# Editing a nanobody against proteinase inhibitor I13

The target is proteinase inhibitor I13 (potato inhibitor I) from Handroanthus impetiginosus.

Target sequence, possibly one domain of the protein: MKNQTQILKSPMETIKHNNLRMPTQGLCEGKQSWPELVGYCGGIAVKIIEKESPGTHAIIVPPDQKNLPLNFVCGRVFVLVDEKGIVERIPIMG

Starting nanobody, numbered sequentially like the target: EVQLVESGGGLVQTGGSLRLSCTASGSISRFGRMGWYRQVPGTQYELVAGIWGGGYTGYEDSVKGRFTISRDNAKNTLYLQMNSLKPEDTGMYYCAGIDAYSGSFSWGQGTQVTVSS

Here is the predicted structure of the unmutated complex.
Amino acid sequence: MKNQTQILKSPMETIKHNNLRMPTQGLCEGKQSWPELVGYCGGIAVKIIEKESPGTHAIIVPPDQKNLPLNFVCGRVFVLVDEKGIVERIPIMG
Amino acid sequence: EVQLVESGGGLVQTGGSLRLSCTASGSISRFGRMGWYRQVPGTQYELVAGIWGGGYTGYEDSVKGRFTISRDNAKNTLYLQMNSLKPEDTGMYYCAGIDAYSGSFSWGQGTQVTVSS
Repeated sequence: MKNQTQILKSPMETIKHNNLRMPTQGLCEGKQSWPELVGYCGGIAVKIIEKESPGTHAIIVPPDQKNLPLNFVCGRVFVLVDEKGIVERIPIMG
Repeated sequence: EVQLVESGGGLVQTGGSLRLSCTASGSISRFGRMGWYRQVPGTQYELVAGIWGGGYTGYEDSVKGRFTISRDNAKNTLYLQMNSLKPEDTGMYYCAGIDAYSGSFSWGQGTQVTVSS
């Protein structure tokens, strides 16, 4: 039985409060993942994401692009598509 | 719940190399995005390298050309190859992953990297 002692699953999950910010903990509100959009046309997926989460920008990423921005950004969703423009991976916030 | 365990840290001289490993207790393919974070003493956690499903990568400017992130799905292991190490690379290195279905983060316990002059 675990209580509120010093036994933590990850030290980062409890550090955010007050003085330290983990880059991704607690920064984003709302929906974080769109598993239901795999197999959609990328353009349609973008519209669904932005309609469901106002203020979120969905960005189509073609398969020949090798790099993505490293930073984690609330309100950004990369939509990774295959050569036919179909969503290949579950879109996630960041 | 997938557990992440880092290894491969140690003491190395400036200009040296280390390869960090991060082994997952479950399928690493469930993560839509993974990365290596480091905490340099006296600072916040810094994301230094990331890899997405599909193999897209990204690097923090200070490590570009020196660090390479890679993933071996068959071994459920994420790697960070660190070359041309500098004293400012000293820190505790953590593996992290974002579950593609829930968006939740998983973090390891960290492995220490110390680069001496």

All structures and binding effects described here are computed estimates, which only experiments could confirm.

## G50E/F105Y

The G50E/F105Y mutant is predicted to bind far more weakly than the starting design, which remains the current lead. Before the edits, G50 in CDR2 grazes target L70, and F105 in CDR3 rests against target T24 and F72. The mutant cannot be placed reliably on the target, so its contacts are unknown. A charged glutamate beside a leucine is a plausible liability, but its effect cannot be separated from that of the new tyrosine.

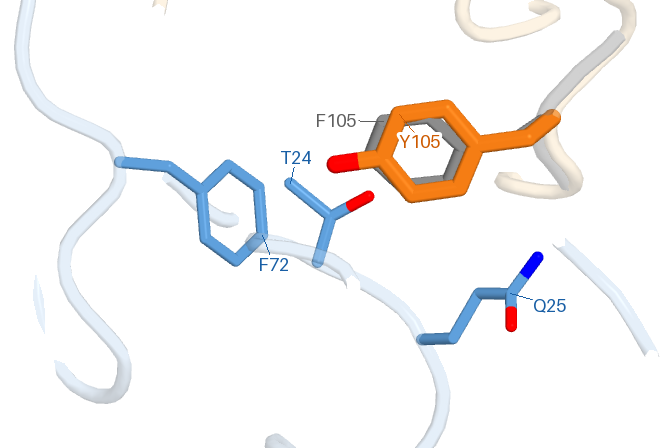
F105Y, overlaid on the earlier design's pose, with the old side chain in gray, the new one in orange and target T24, Q25 and F72 in blue. The close-ups each come from a single predicted structure, whose polar contacts are dashed; the text counts only contacts that most of the models share.

## G53D/Y56R/F105I

Together, G53D/Y56R/F105I are predicted to be neutral, and they are not kept. In CDR2, D53 forms a salt bridge with target R89. R56 preserves much of the tyrosine's packing, against target V61, K66, L68 and L80, and adds a salt bridge to target E88. In CDR3, I105 meets target P23 in place of T24 and F72. Gains and losses may cancel, or the new charge pairs may only repay the cost of shedding water.

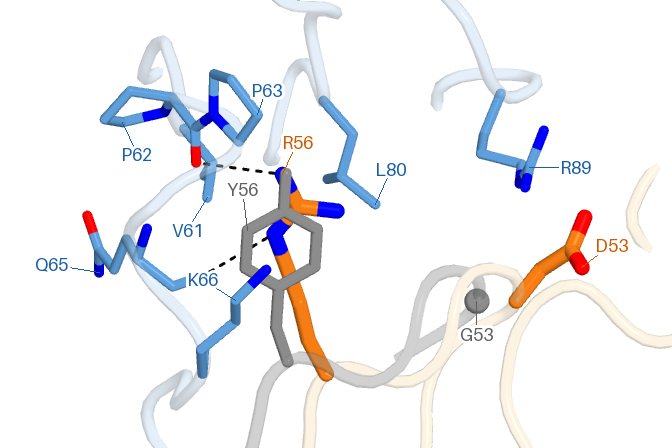
Y56R and G53D near target V61, P62, Q65, K66, L80 and R89.

## G55D/Y56R

With G55D/Y56R, the nanobody is predicted to bind more tightly, and this mutant becomes the current lead. G55 hardly reaches target K66, whereas D55 forms a salt bridge with it. R56 again pairs with target E88, retains the tyrosine's hydrogen bond to the backbone of target P62, and adds others to the backbones of Q65 and V81.

Arginine suits such a site because its long stem can lie against nonpolar groups while its tip donates hydrogen bonds. That may outweigh the nearby like charge of target K66, although the pose also shifts and neither edit is tested alone.

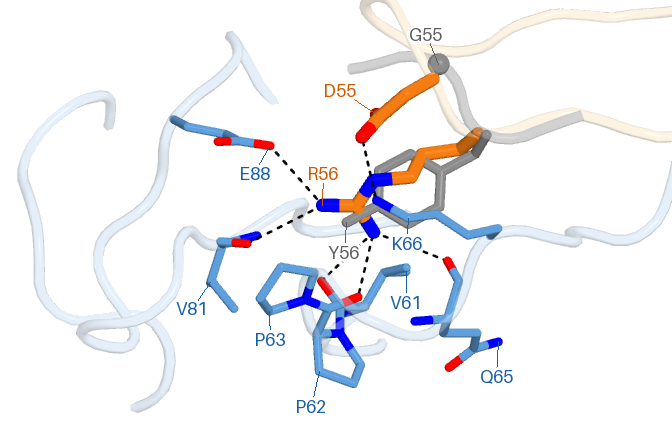
Y56R and G55D among target P62, P63, Q65, K66, V81 and E88.

## G103M

The CDR3 edit G103M is predicted to be beneficial and joins the current lead. Glycine only brushes target Q32, but methionine settles against target Q32, S33 and I92. Its flexible, nonpolar side chain probably fills space that glycine leaves empty. The gain comes despite a shift in pose that separates binder W52 from target F78 and binder I98 from target I92.

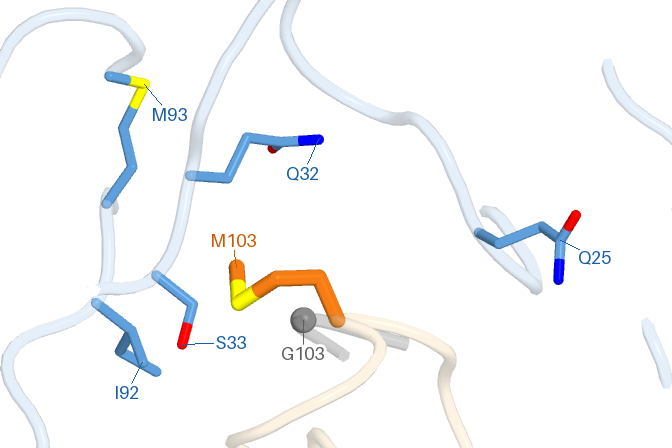
G103M beside target Q25, Q32, S33, I92 and M93.

## W52Y/R56Y/M103G

Weaker binding is predicted for W52Y/R56Y/M103G, so the current lead stands. In CDR2, W52 lies against target L68 and P69, while Y52 meets L68, F78 and L80 in a shifted pose. The other edits restore starting residues: Y56 gives up the arginine's backbone hydrogen bonds and its salt bridge to target E88, and G103 gives up the methionine's packing. These reversions could account for the decline, leaving the effect of W52Y unknown.

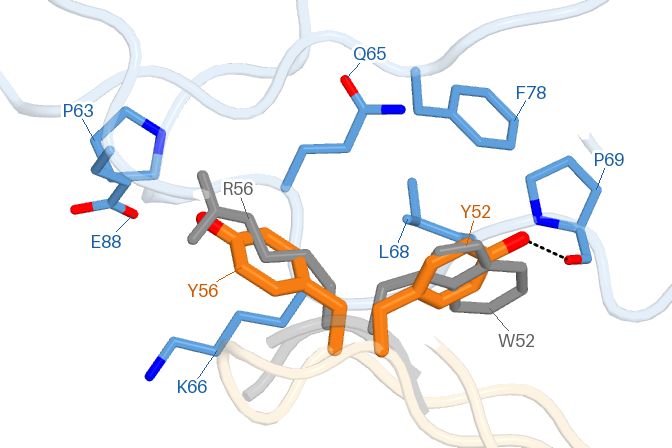
R56Y and W52Y with target Q65, K66, L68, P69, F78 and E88.

## G58K/F105R/S106G

The combination G58K/F105R/S106G is predicted to be highly deleterious and is discarded. In the current lead, G58 in CDR2 skims target L68 and L70, F105 contacts target P23, and S106 has no lasting partner. No dependable pose emerges for the mutant. Long, charged side chains may fit poorly beside these nonpolar residues, and a new glycine may loosen CDR3.

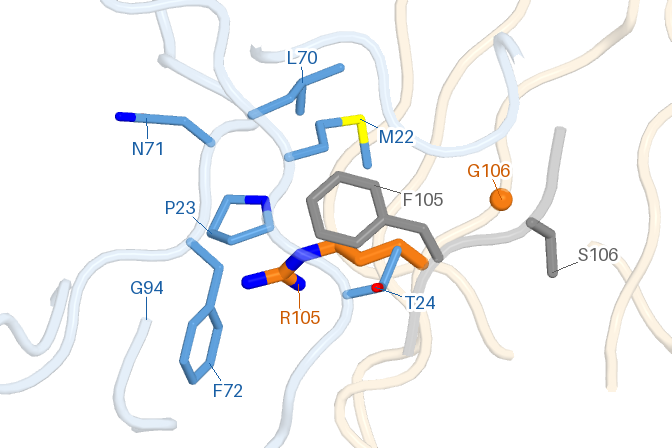
F105R and S106G in the vicinity of target M22, P23, T24, L70 and F72.

## R56Y/I98V/M103G

The R56Y/I98V/M103G mutant is predicted to bind much more weakly than the current lead. The reversions again remove the polar bonds of R56 and the packing of M103. In CDR3, I98 contacts target F72, whereas the shorter V98 meets target I92 as the pose moves. The decline exceeds that of W52Y/R56Y/M103G, hinting that the isoleucine's extra reach matters, though those mutants also differ at position 52.

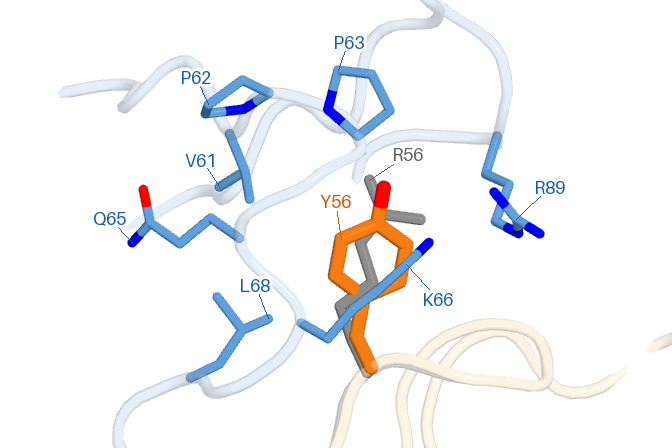
R56Y amid target V61, P62, Q65, K66 and L68.

## Y101F

Y101F is predicted to be harmless but brings no gain, so Y101 stays. Either aromatic ring at this CDR3 position lies against target P35 and I90. The edit removes only the hydroxyl group, which therefore appears to contribute little.

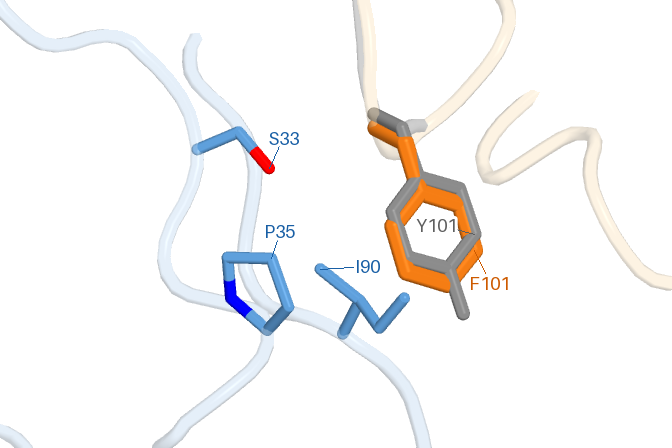
Y101F next to target S33, P35 and I90.

## D55L

Predicted binding is essentially unchanged by D55L, and the current lead keeps its aspartate. Leucine loses the salt bridge to target K66 and makes only glancing contact with it. That charge pair seems dispensable, perhaps because water competes well for both partners. This points toward R56 as the more useful part of G55D/Y56R, without proving it.

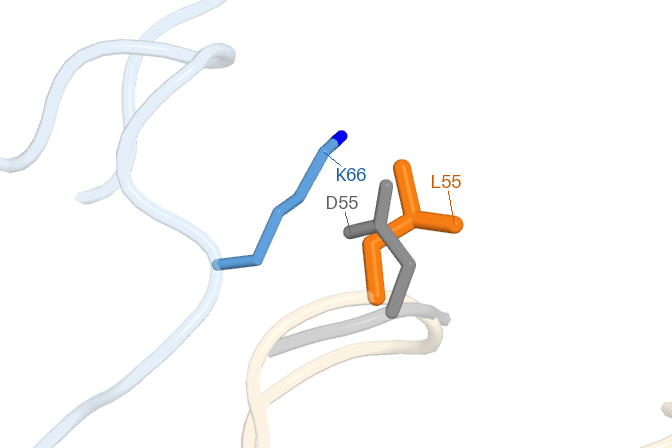
D55L opposite target K66.

## S29F/D55N

The pair S29F/D55N is predicted to be neutral and is not adopted. Position 29 in CDR1 remains at the fringe of target R89 even with a large ring. Asparagine resembles aspartate in shape but lacks its charge, so the salt bridge to target K66 disappears, once more without an evident cost.

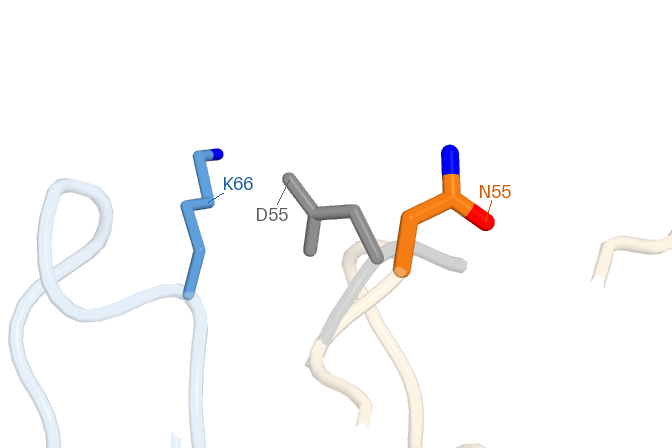
D55N alongside target K66.

## D55S/A100M/S106I

D55S/A100M/S106I is predicted to be very harmful and is set aside. The mutant has no trustworthy pose from which to read contacts. In the current lead, D55 pairs with target K66, S106 has no stable contact, and A100 in CDR3 sits against target I90 while its backbone hydrogen-bonds to target S33. Since position 55 tolerates other replacements, suspicion falls on the CDR3 edits. Methionine could crowd the close backbone approach at 100, but S106I may also contribute.

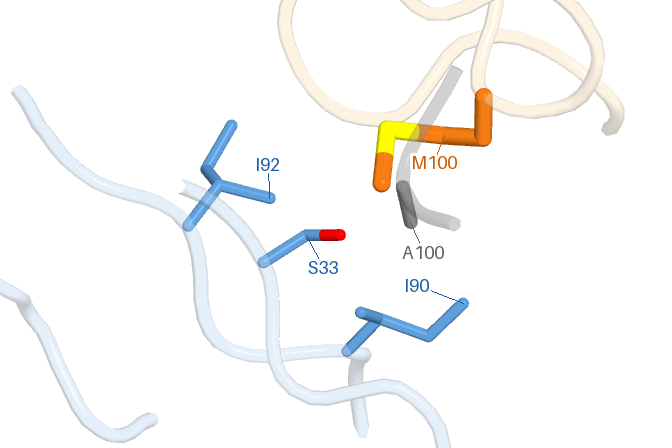
A100M near target S33, I90 and I92.

## G53S

On its own, G53S is predicted to be neutral, leaving the current lead in place. Glycine lightly touches target L80 and R89, whereas serine rests against R89 and makes a backbone hydrogen bond with it. Meanwhile, binder D55 loses its salt bridge, and binder R56 exchanges a hydrogen bond to target V81 for one to Q65. The loop appears to trade interactions without a net gain.

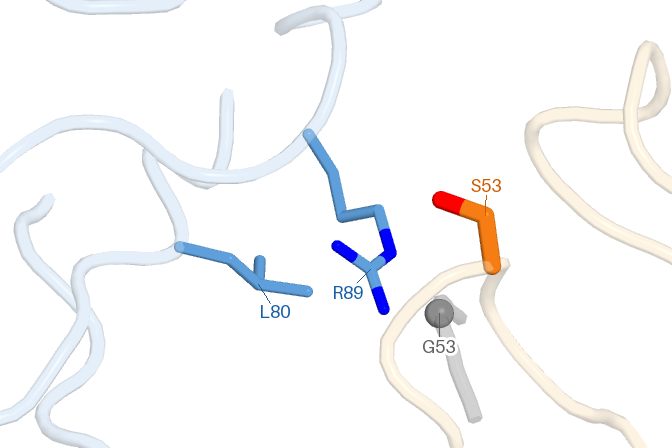
G53S with target L80 and R89.

## G32Y/Y59F/S104N

Far weaker binding is predicted for G32Y/Y59F/S104N, and the edits are dropped. Y32 in CDR1 presses against target I92, which glycine only grazes, while positions 59 in CDR2 and 104 in CDR3 stay marginal to the interface. Elsewhere, binder I98 loses contact with target F72. The bulky tyrosine might disturb neighboring CDR3, but the contacts do not fully explain so large a decline.

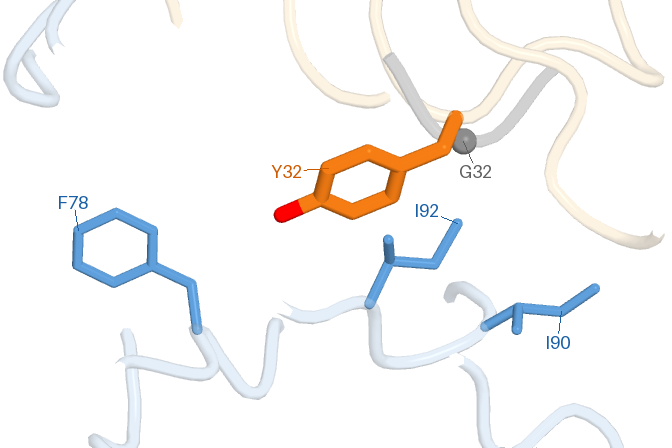
G32Y beside target F78, I90 and I92.

## S29Y

The S29Y mutant is predicted to bind about as tightly as the current lead and is not carried forward. Like serine and phenylalanine, tyrosine scarcely reaches target R89. The pose shifts and binder framework residue Y45 meets target M22, to no clear advantage. Position 29 seems too peripheral for added bulk to matter.

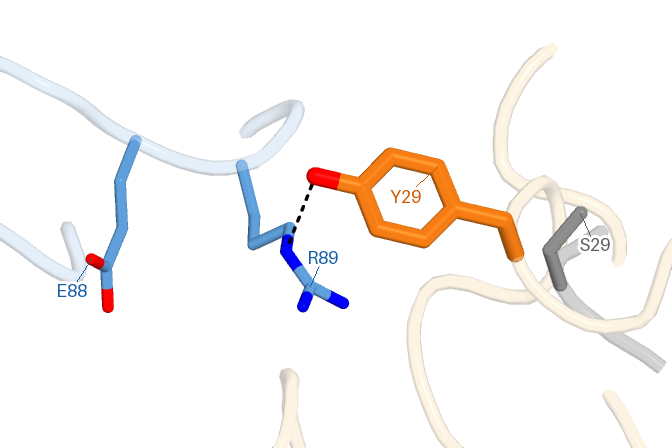
S29Y near target E88 and R89.

## G54S/Y59V/F105I

G54S/Y59V/F105I is predicted to be helpful, and all three edits enter the current lead. G54 in CDR2 has no consistent partner, but S54 hydrogen-bonds to target R89. V59, like the tyrosine before it, only skims target L70. I105 loses the phenylalanine's contact with target P23 and finds no stable replacement. The new hydrogen bond is the most visible explanation, but the smaller side chains could also help the loops settle, so the credit belongs to the set.

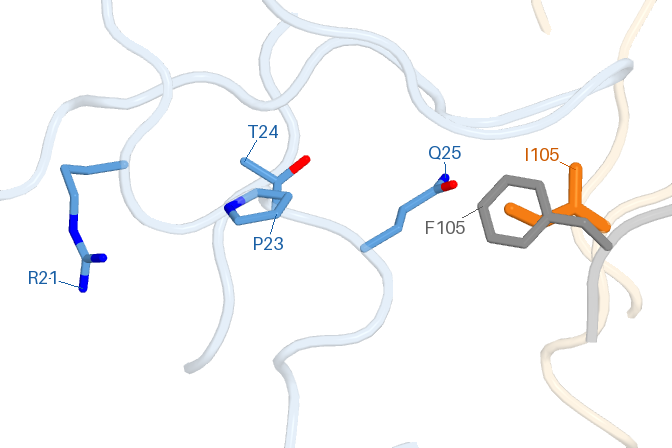
F105I with target R21, P23, T24 and Q25.

## Y101R

Against the new current lead, Y101R is predicted to be neutral, and tyrosine is retained. Arginine lies against the same target residues, P35 and I90, presumably using the hydrocarbon part of its side chain. Taken with Y101F, this suggests that the position can supply its packing without an aromatic ring.

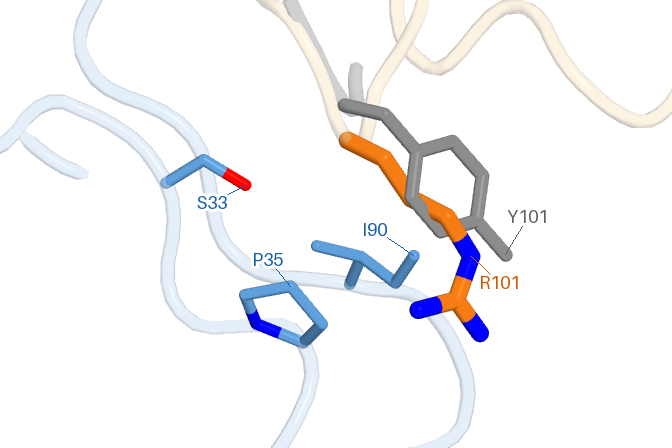
Y101R alongside target S33, P35 and I90.

## G32I/G58L/I98R

The edits G32I/G58L/I98R are predicted to be severely deleterious and are not kept. In the current lead, G32 grazes target I92, G58 grazes target L68 and L70, and I98 nestles against target F72 and I92. The mutant's placement is too uncertain to describe. Burying arginine in a nonpolar patch would probably be costly, and either glycine may occupy a spot with little room for a side chain.

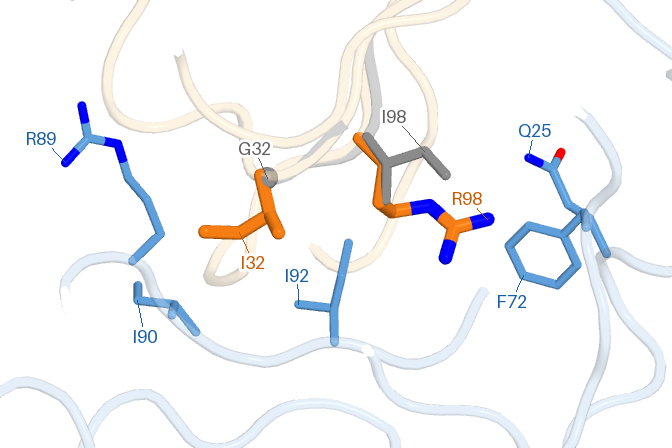
I98R and G32I, overlaid on the earlier design's pose, with target Q25, F72, R89, I90 and I92.

## G50F

G50F is predicted to be harmful, so glycine stays. The ring makes fuller contact with target L70, but binder W52 loses its hold on target P69 and L70. New contacts from binder Y45 and I105 evidently do not compensate. Phenylalanine seems to displace a useful neighbor, and a shortage of room at position 50 would also fit the result for G50E/F105Y.

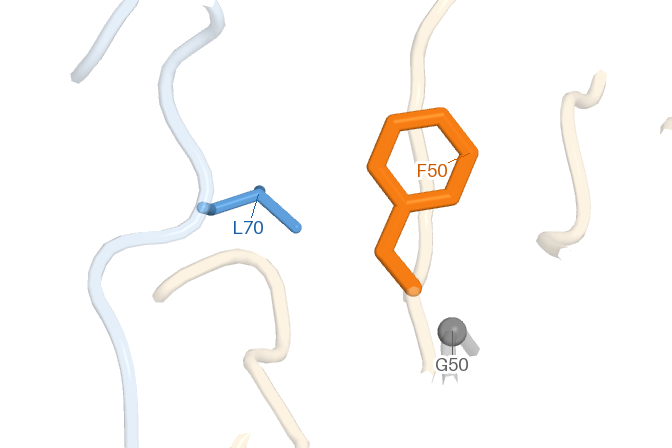
G50F next to target L70.

## The resulting design

The best design overall carries G54S/G55D/Y56R/Y59V/G103M/F105I. It is predicted to bind far more tightly than the starting nanobody, and its interface is modelled with confidence.

Final sequence: EVQLVESGGGLVQTGGSLRLSCTASGSISRFGRMGWYRQVPGTQYELVAGIWGSDRTGVEDSVKGRFTISRDNAKNTLYLQMNSLKPEDTGMYYCAGIDAYSMSISWGQGTQVTVSS

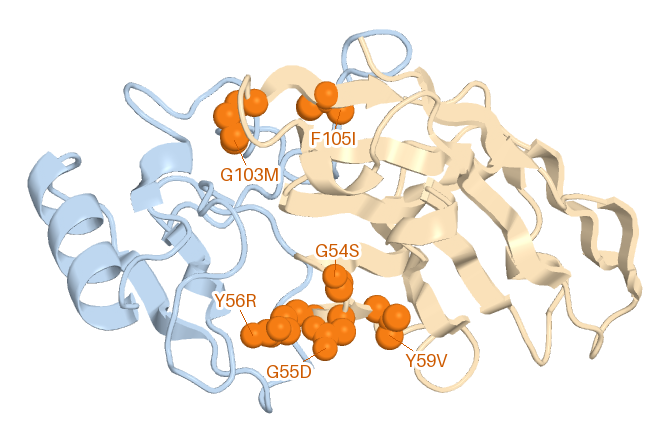
The whole final complex, with the target in pale blue, the binder in pale orange and the side chains that differ from the start as orange spheres.

## What this target wants from a binder

The predictions favor a CDR2 that combines nonpolar packing with hydrogen bonds to the target's backbone. The large ring of W52 covers target L68, P69, L70 and F78, and T57 pairs backbone to backbone with target K66 and L68. Arginine at 56 reaches the backbones of target V61, P62 and V81 and the charge of E88, while a small polar serine at 54 engages target R89. From outside this loop, binder R33 hydrogen-bonds to the backbones of target L70 and N71, and framework residues Y45, L47 and W107 add packing.

In CDR3, the predictions favor nonpolar side chains of suitable size: isoleucine at 98 against target F72 and I92, a compact alanine at 100 beside target S33 and I90, and methionine at 103 against target Q32, S33 and I92. G103M is the only edit predicted to help when made alone. Binder position 101 accepts tyrosine, phenylalanine or arginine, and positions 29 and 55 are also permissive.

The predictions argue against bulk at binder position 50. Less certainly, because the evidence comes from combined edits, they also argue against enlarging G32, G58 or A100, shortening I98, or placing new charges against the target's nonpolar L70, F72 and I92. An added contact appears most useful where it fills vacant space without crowding the residues that already carry the interface.